# Substitutions in a minibinder against Glutaredoxin 2

The target is Glutaredoxin 2 from Actinomycetes.

Target sequence: MKATLGITLIGRQGCHLCEEAQNILAGVIARFAAENPLIEYVIDDVDVDSDLELRDKYSDEVPVLLINGQQVAFLKFDADRIYSRLGDFAKN

Starting binder: GAAPAAGAFSFANPEVFLRHADVIASLLRSGEIEESQLEPIARQYMRAFVRRMGATAEAERVFEEFLRRLGPPSPETEAELEAILEEFRAERAR

Structure prediction before any mutation:
Amino acid sequence: MKATLGITLIGRQGCHLCEEAQNILAGVIARFAAENPLIEYVIDDVDVDSDLELRDKYSDEVPVLLINGQQVAFLKFDADRIYSRLGDFAKN
Amino acid sequence: GAAPAAGAFSFANPEVFLRHADVIASLLRSGEIEESQLEPIARQYMRAFVRRMGATAEAERVFEEFLRRLGPPSPETEAELEAILEEFRAERAR
């Protein structure tokens, strides 16, 4: 059975915390992909200010990380915790 | 047409995609990933990028730069990464 990881980073232009989160996420994805070469990845970034619903929901929490539509991290990203959550979602 | 702003973090923005290559190269230099892991990583990134951007001439140029930024450390690894790029080119030619 093929597992698909949808990874979405919600951020804001000019946001230093968002840039730091992008760097942490890039490293986690790279390490996870090295260990899981058969998983299909869909990676997107979203501007929180591009949609009123996103602004209402996430504006005070950016950066926000969603895996398969579910929020797993916000503001401060922890690489090991995110790696573990990728593993949880990949077990389908 | 006018696309909604994807923000600085979209793979439709080549700078975001290329930042992943810079981070991967840094992990290789620090020893956090090994040279033998570059081929499967690059292949997954190629698949993800093509899914987002399609197999266009622009996407090929960006993916080629992505591979260049990885800075493959050995001829064997370089050959593996070149093979991924050739697969992309073949898909474009179809």

All structures and binding outcomes here are computed predictions of the interface, and none has been checked by experiment.

## 1. Position 4

Changing P to Y at binder position 4 leaves predicted binding about the same. This N-terminal loop residue initially has no stable contact, whereas the tyrosine rests against target L54. The binder also shifts, and its F9 leaves target L9, possibly offsetting the gain. The starting design remains the baseline.

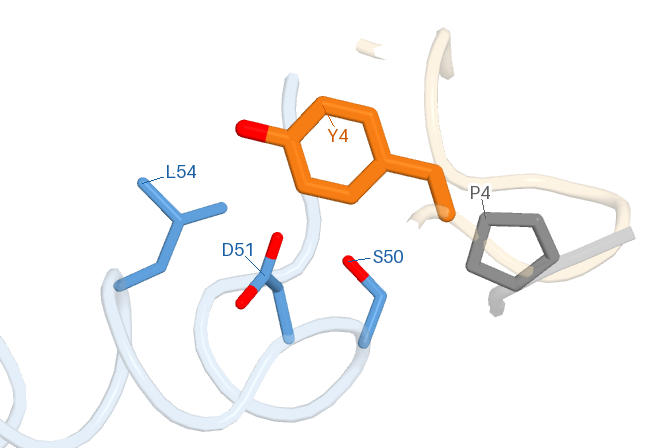
P to Y at position 4 near target S50, D51 and L54, with the old side chain gray, the new one orange and target residues blue. Here and below, any dashes link polar atoms that lie close in one sampled model; the text counts only contacts that most of the models share.

## 2. Positions 23, 27 and 45

With V to W at position 23, L to S at 27 and Y to V at 45, the candidate is a far poorer predicted binder. In the baseline, these helical residues meet target A26, G27 and I29, respectively. The candidate cannot be placed reliably, so its contacts are unknown. Crowding by tryptophan or lost hydrophobic coverage could be responsible, and all three substitutions are dropped.

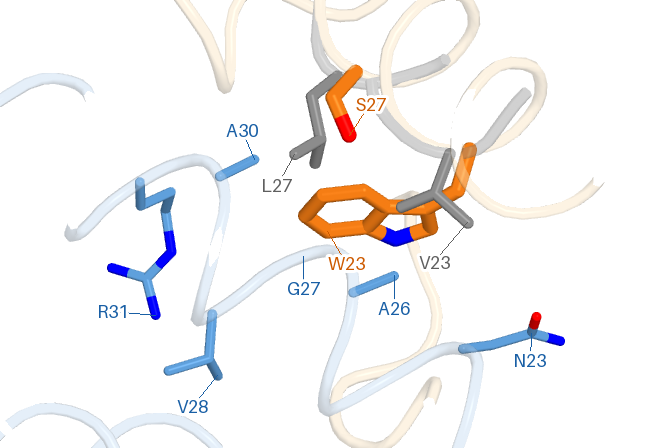
V to W at position 23 and L to S at 27, overlaid on the baseline pose near target A26 and G27.

## 3. Positions 9 and 41

Changing F to N at position 9 and I to V at 41 is predicted to improve binding. Loop residue F9 contacts target L9, G11, C18, Q22 and D45, while the asparagine only grazes D45. In helix 2, the smaller valine keeps target A34 and adds A33, and binder A48 now meets target Y41. Helix 2 may sit more snugly, although neither substitution is isolated. This candidate becomes the baseline.

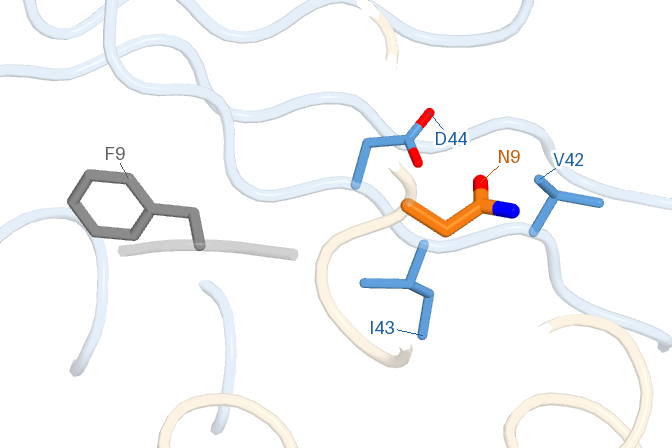
F to N at position 9, with target V42, I43 and D44.

## 4. Positions 9 and 11

The modelled interaction gets weaker with N to P at position 9 and F to R at 11. Both loop residues lose their contacts, N9 with target D45 and F11 with target I43. The binder shifts, losing its Q37 hydrogen bond to target E35. Arginine is probably a poor partner for the hydrophobic I43, and proline may restrict the loop. The baseline stands.

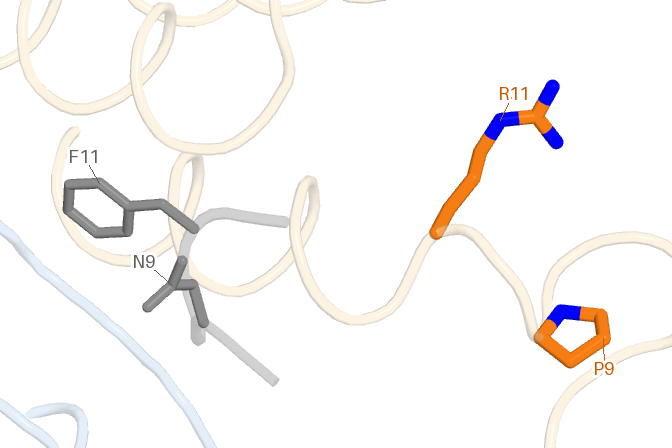
N to P at position 9 and F to R at 11, with no target residue close enough to show.

## 5. Position 2

Changing A to L at position 2 has no appreciable effect on predicted binding. Neither residue holds a contact with the target, so the larger side chain at this loop tip apparently has nothing to bury against. It is not kept.

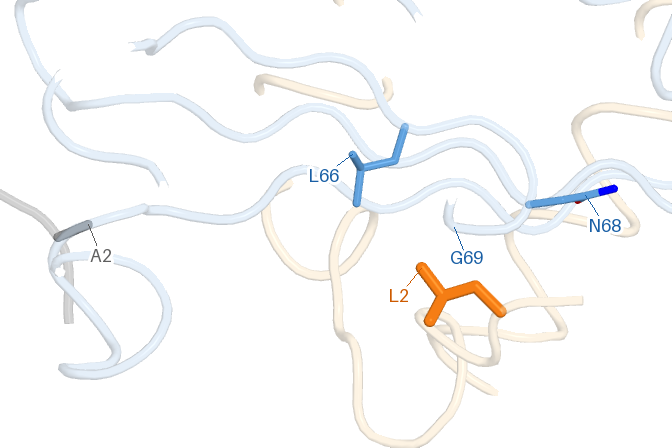
A to L at position 2, with target L66, N68 and G69.

## 6. Positions 32 and 51

A candidate with E to D at position 32 and R to Y at 51 is predicted to bind worse. The shorter loop residue at 32 loses a marginal contact with target R31. In helix 2, R51 forms a salt bridge with target E40, hydrogen-bonds to the backbone of Y41 and lies against V42; tyrosine retains only V42. Binder A48 also leaves target Y41. The lost polar contacts are a plausible cause, and both substitutions are discarded.

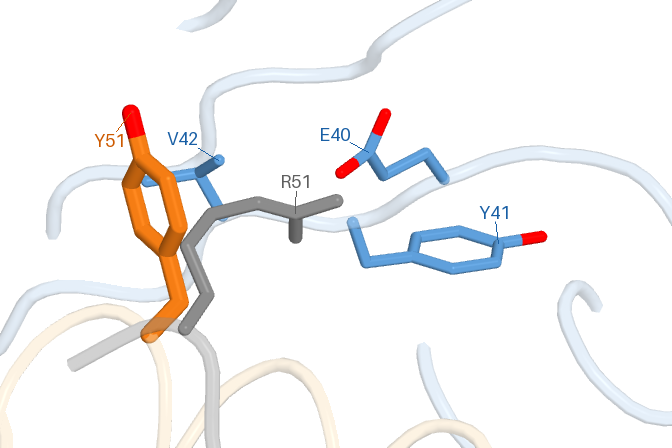
R to Y at position 51, with target E40, Y41 and V42.

## 7. Positions 10 and 51

Changing S to L at position 10 and R to K at 51 is predicted to impair binding. Loop position 10 moves from target D44 to I43, while binder F11 loses I43, suggesting that the leucine displaces it. Lysine preserves the salt bridge with target E40 but loses the contacts with Y41 and V42, so charge alone does not reproduce arginine's interactions. Binder Q37 and A48 also lose contacts, and gains elsewhere do not compensate. Neither substitution is kept.

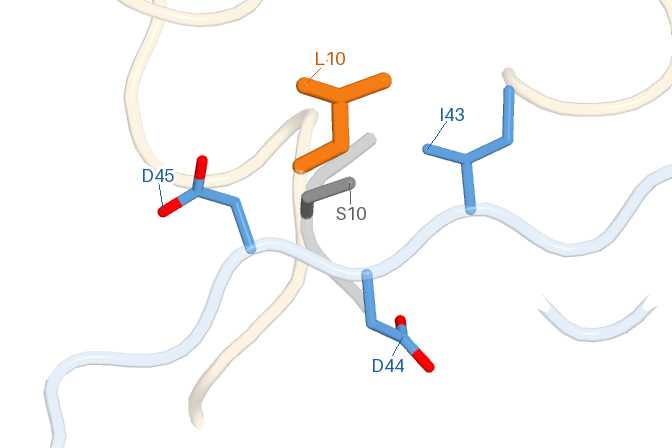
S to L at position 10, with target I43, D44 and D45.

## 8. Positions 5 and 44

With A to W at position 5 and Q to L at 44, predicted binding is essentially unchanged. The loop tryptophan loses alanine's faint contact with target S50. In helix 2, leucine gives up glutamine's hydrogen bond to the target A33 backbone and its packing with A33 and P37, but keeps Y41 and reaches I29. The pose shifts, adding loop hydrogen bonds to target Q22 and D45 while breaking the salt bridge from binder R51. Gains and losses appear to cancel, and the baseline stays.

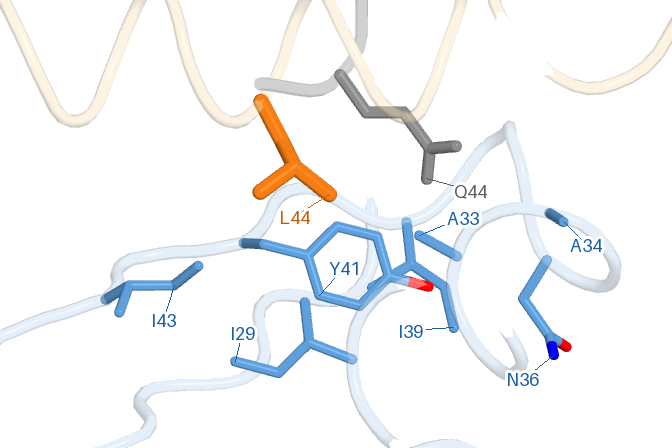
Q to L at position 44, with target I29, A33 and Y41.

## 9. Position 37

Changing Q to E at position 37 gives a poorer predicted binder. This helix 2 glutamine hydrogen-bonds to target E35 and the backbone of A34. Glutamate still touches A34 but loses both bonds, probably because it lacks the amide donor and brings negative charge toward E35. As the only substitution, it accounts for the decline, and Q37 is retained.

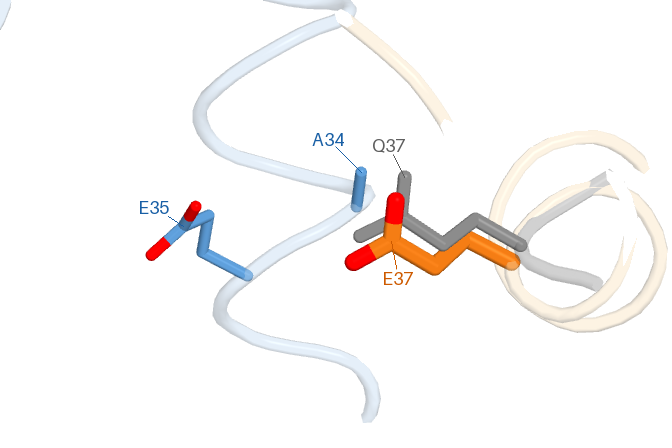
Q to E at position 37, with target A34 and E35.

## 10. Positions 11, 44 and 48

The modelled interaction gets much weaker with F to M at position 11, Q to N at 44 and A to V at 48. Methionine loses the loop's contact with target I43. The shorter asparagine keeps target Y41 but loses A33 and P37, and valine moves from Y41 to I43. The binder shifts, and its Q37 no longer bonds to target E35. The bulkier valine may unseat helix 2, but the effects cannot be separated. All three are dropped.

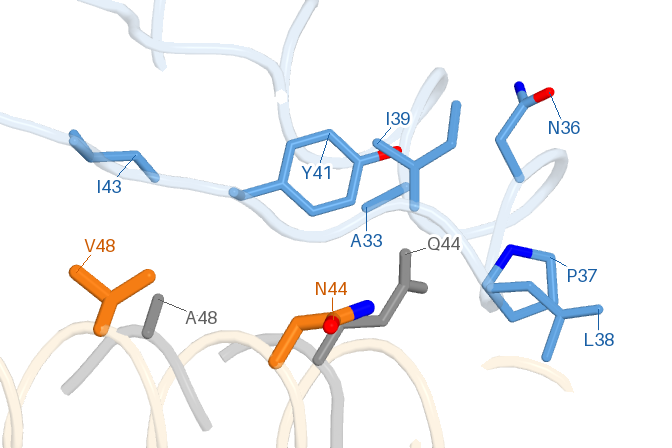
Q to N at position 44 and A to V at 48, with target A33, P37, Y41 and I43.

## 11. Positions 19, 27 and 51

A candidate with R to K at position 19, L to F at 27 and R to H at 51 is predicted to bind about as well as the baseline. In helix 1, position 19 switches its hydrogen bond from target Q22 to N23, and phenylalanine packs against G27, A30 and R31, which leucine only brushes. Histidine keeps target V42 but loses E40 and Y41. Fuller packing at 27 may balance that loss. The baseline is unchanged.

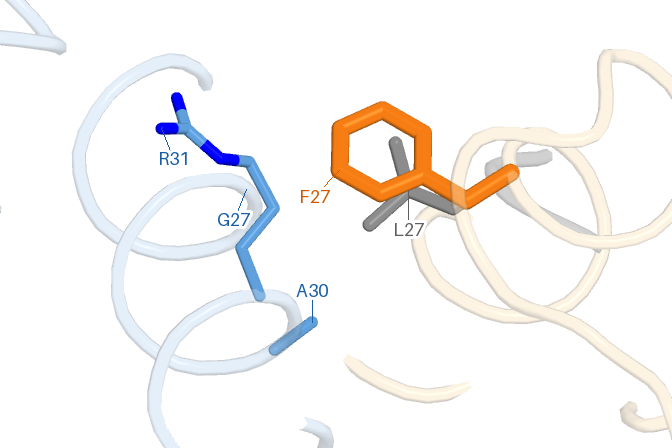
L to F at position 27, with target G27, A30 and R31.

## 12. Positions 19 and 45

With R to T at position 19 and Y to V at 45, the candidate is predicted to bind far worse. In the baseline, R19 hydrogen-bonds to target Q22, and Y45 lightly touches target A26, I29 and A30. No dependable pose emerges for the candidate. Valine at 45 also appears in candidate 2, which casts suspicion on it, although it is never tested alone. Both substitutions are discarded.

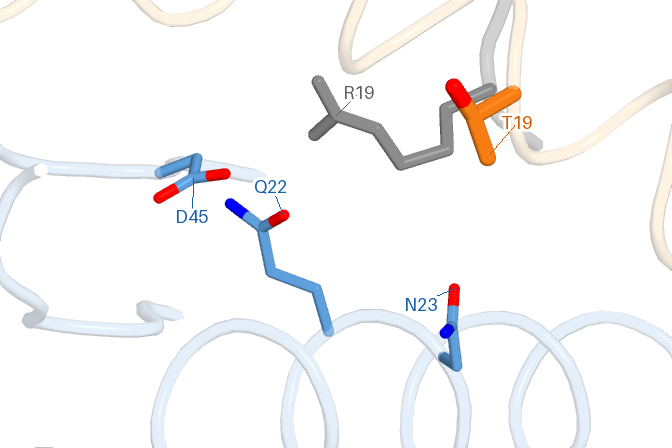
R to T at position 19, overlaid on the baseline pose near target Q22, N23 and D45.

## 13. Positions 34, 45 and 71

Changing E to K at position 34, Y to H at 45 and G to I at 71 yields a better predicted binder. Loop positions 34 and 71 make no stable target contact before or after. Histidine keeps a ring lightly against target I29 and A30 but loses A26. Elsewhere, binder S10 gains a backbone-to-backbone hydrogen bond with target D45. The substituted residues' own contacts do not explain the improvement, and all three enter the baseline together.

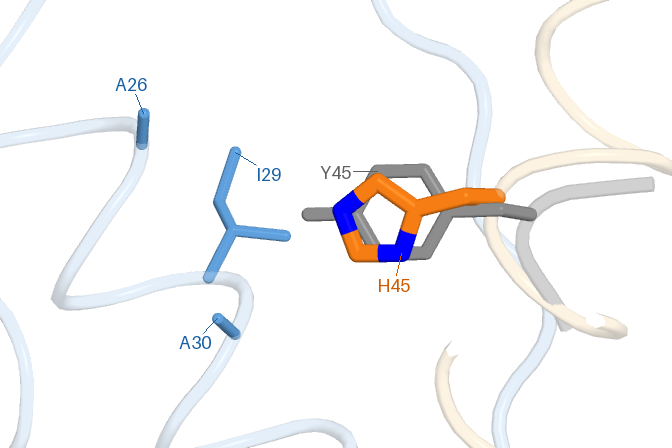
Y to H at position 45, with target A26, I29 and A30.

## 14. Positions 11 and 20

Changing F to Y at position 11 and H to M at 20 is predicted to impair binding severely. In the baseline, F11 lies against target I43 and helix 1 residue H20 against target A26. The candidate's placement is too uncertain to assign contacts. The added hydroxyl may fit poorly into a hydrophobic site, or methionine may fail to replace the histidine ring. Neither is kept.

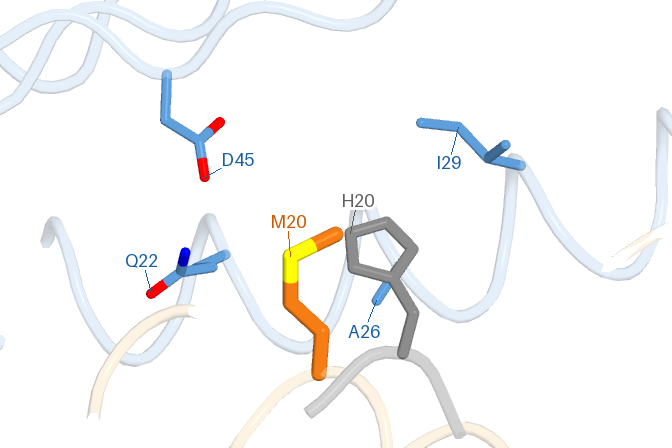
H to M at position 20, with target Q22, A26 and I29.

## 15. Positions 19 and 51

The modelled interaction gets weaker with R to V at position 19 and R to Y at 51. Valine touches target Q22 but cannot hydrogen-bond to it, and tyrosine again keeps only target V42. Binder H45 gains a hydrogen bond to target Y41, but those from S10 to target D45 and from Q37 to target E35 disappear. The net loss of polar contacts probably explains the decline, and both arginines stay.

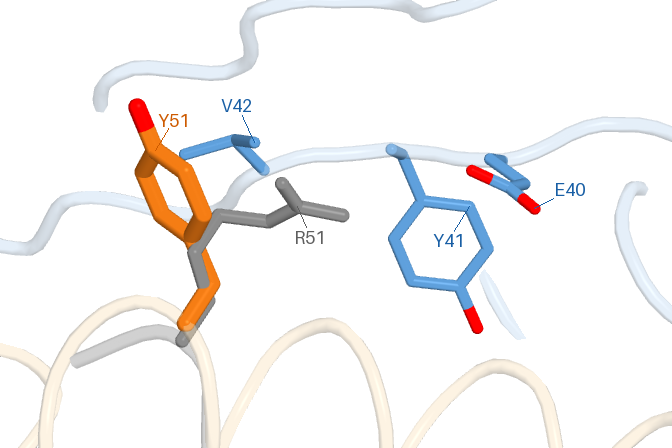
R to Y at position 51, with target E40, Y41 and V42.

## 16. Position 8

Changing A to S at position 8 produces a much poorer predicted binder. The loop alanine skims target D45, V46, D47 and S50, whereas serine holds no contact, and binder S10 loses its backbone bond to target D45. The hydroxyl may favor a loop conformation that pulls away from the target strand, although these light contacts do not fully explain so large an effect. A8 is retained.

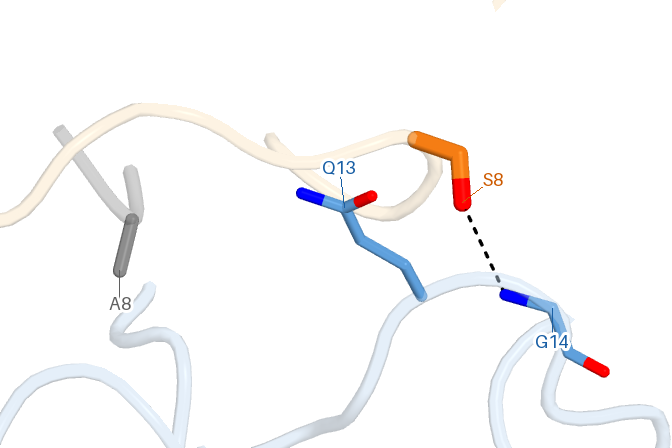
A to S at position 8, with target Q13 and G14.

## 17. Position 9

With N to R at position 9, the candidate is predicted to bind better. Asparagine only grazes target D44 and D45, whereas arginine forms a backbone-to-backbone hydrogen bond with D45, replacing the one from binder S10. Binder R19 also gains a hydrogen bond to target N23. Positive charge may suit this acidic stretch, but R9 shows no salt bridge, so better loop placement is a plausible explanation. The substitution is kept.

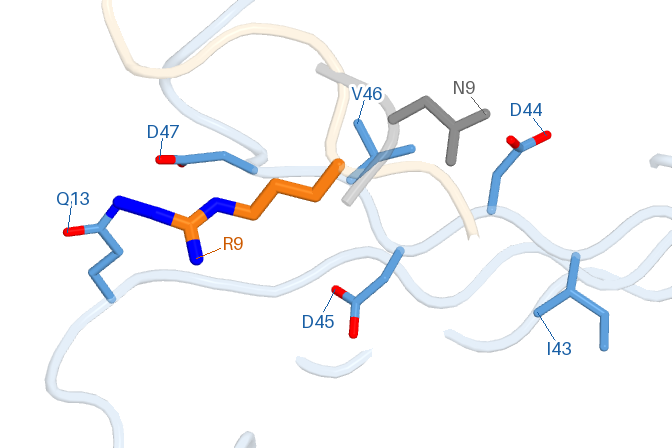
N to R at position 9, with target D44, D45 and D47.

## The resulting design

Candidate 17 is the best overall and is a far better predicted binder than the starting design, with a confidently modelled interface. It carries R9, K34, V41, H45 and I71.

Final binder: GAAPAAGARSFANPEVFLRHADVIASLLRSGEIKESQLEPVARQHMRAFVRRMGATAEAERVFEEFLRRLIPPSPETEAELEAILEEFRAERAR

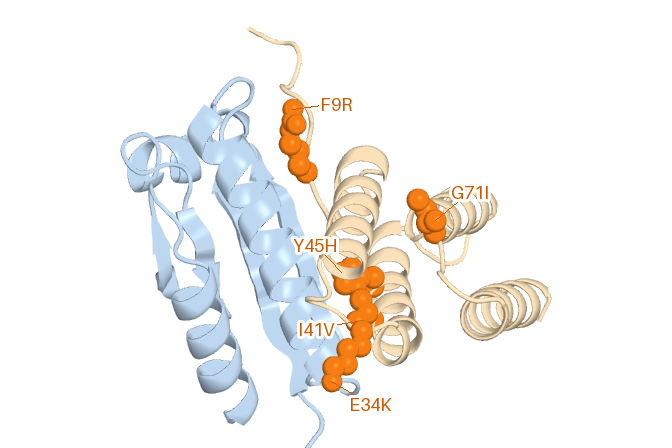
The final complex, with the target pale blue, the binder pale orange and side chains that differ from the start as orange spheres.

## What the predictions favor

Along the target strand, the predictions favor a binder loop that pairs backbone to backbone, R9 with target D45 and F11 with target I43. Alanine at 8 and phenylalanine at 11 are preferred, although position 11 is only changed alongside others. Binder R47 and R51 form salt bridges with target E40, and R52 with target D44. Arginine makes the fullest contacts at 51, though histidine is tolerated in one combination.

Against the target helix, the predictions favor nonpolar packing from binder V23, L27, I33 and V41, together with H20. Hydrogen-bond donors suit the polar sites: binder R19 for target Q22 and N23, Q37 for target E35, and Q44 for the target A33 backbone. A small A48 fits against target Y41, and a ring at 45 appears useful.

The clearest substitutions to avoid are serine at 8 and glutamate at 37, each predicted to impair binding alone. Valine at 45, tyrosine at 51, short side chains at 19 and replacements of F11 are disfavored only in combinations. Added bulk at positions 2, 4 and 5 brings no predicted benefit.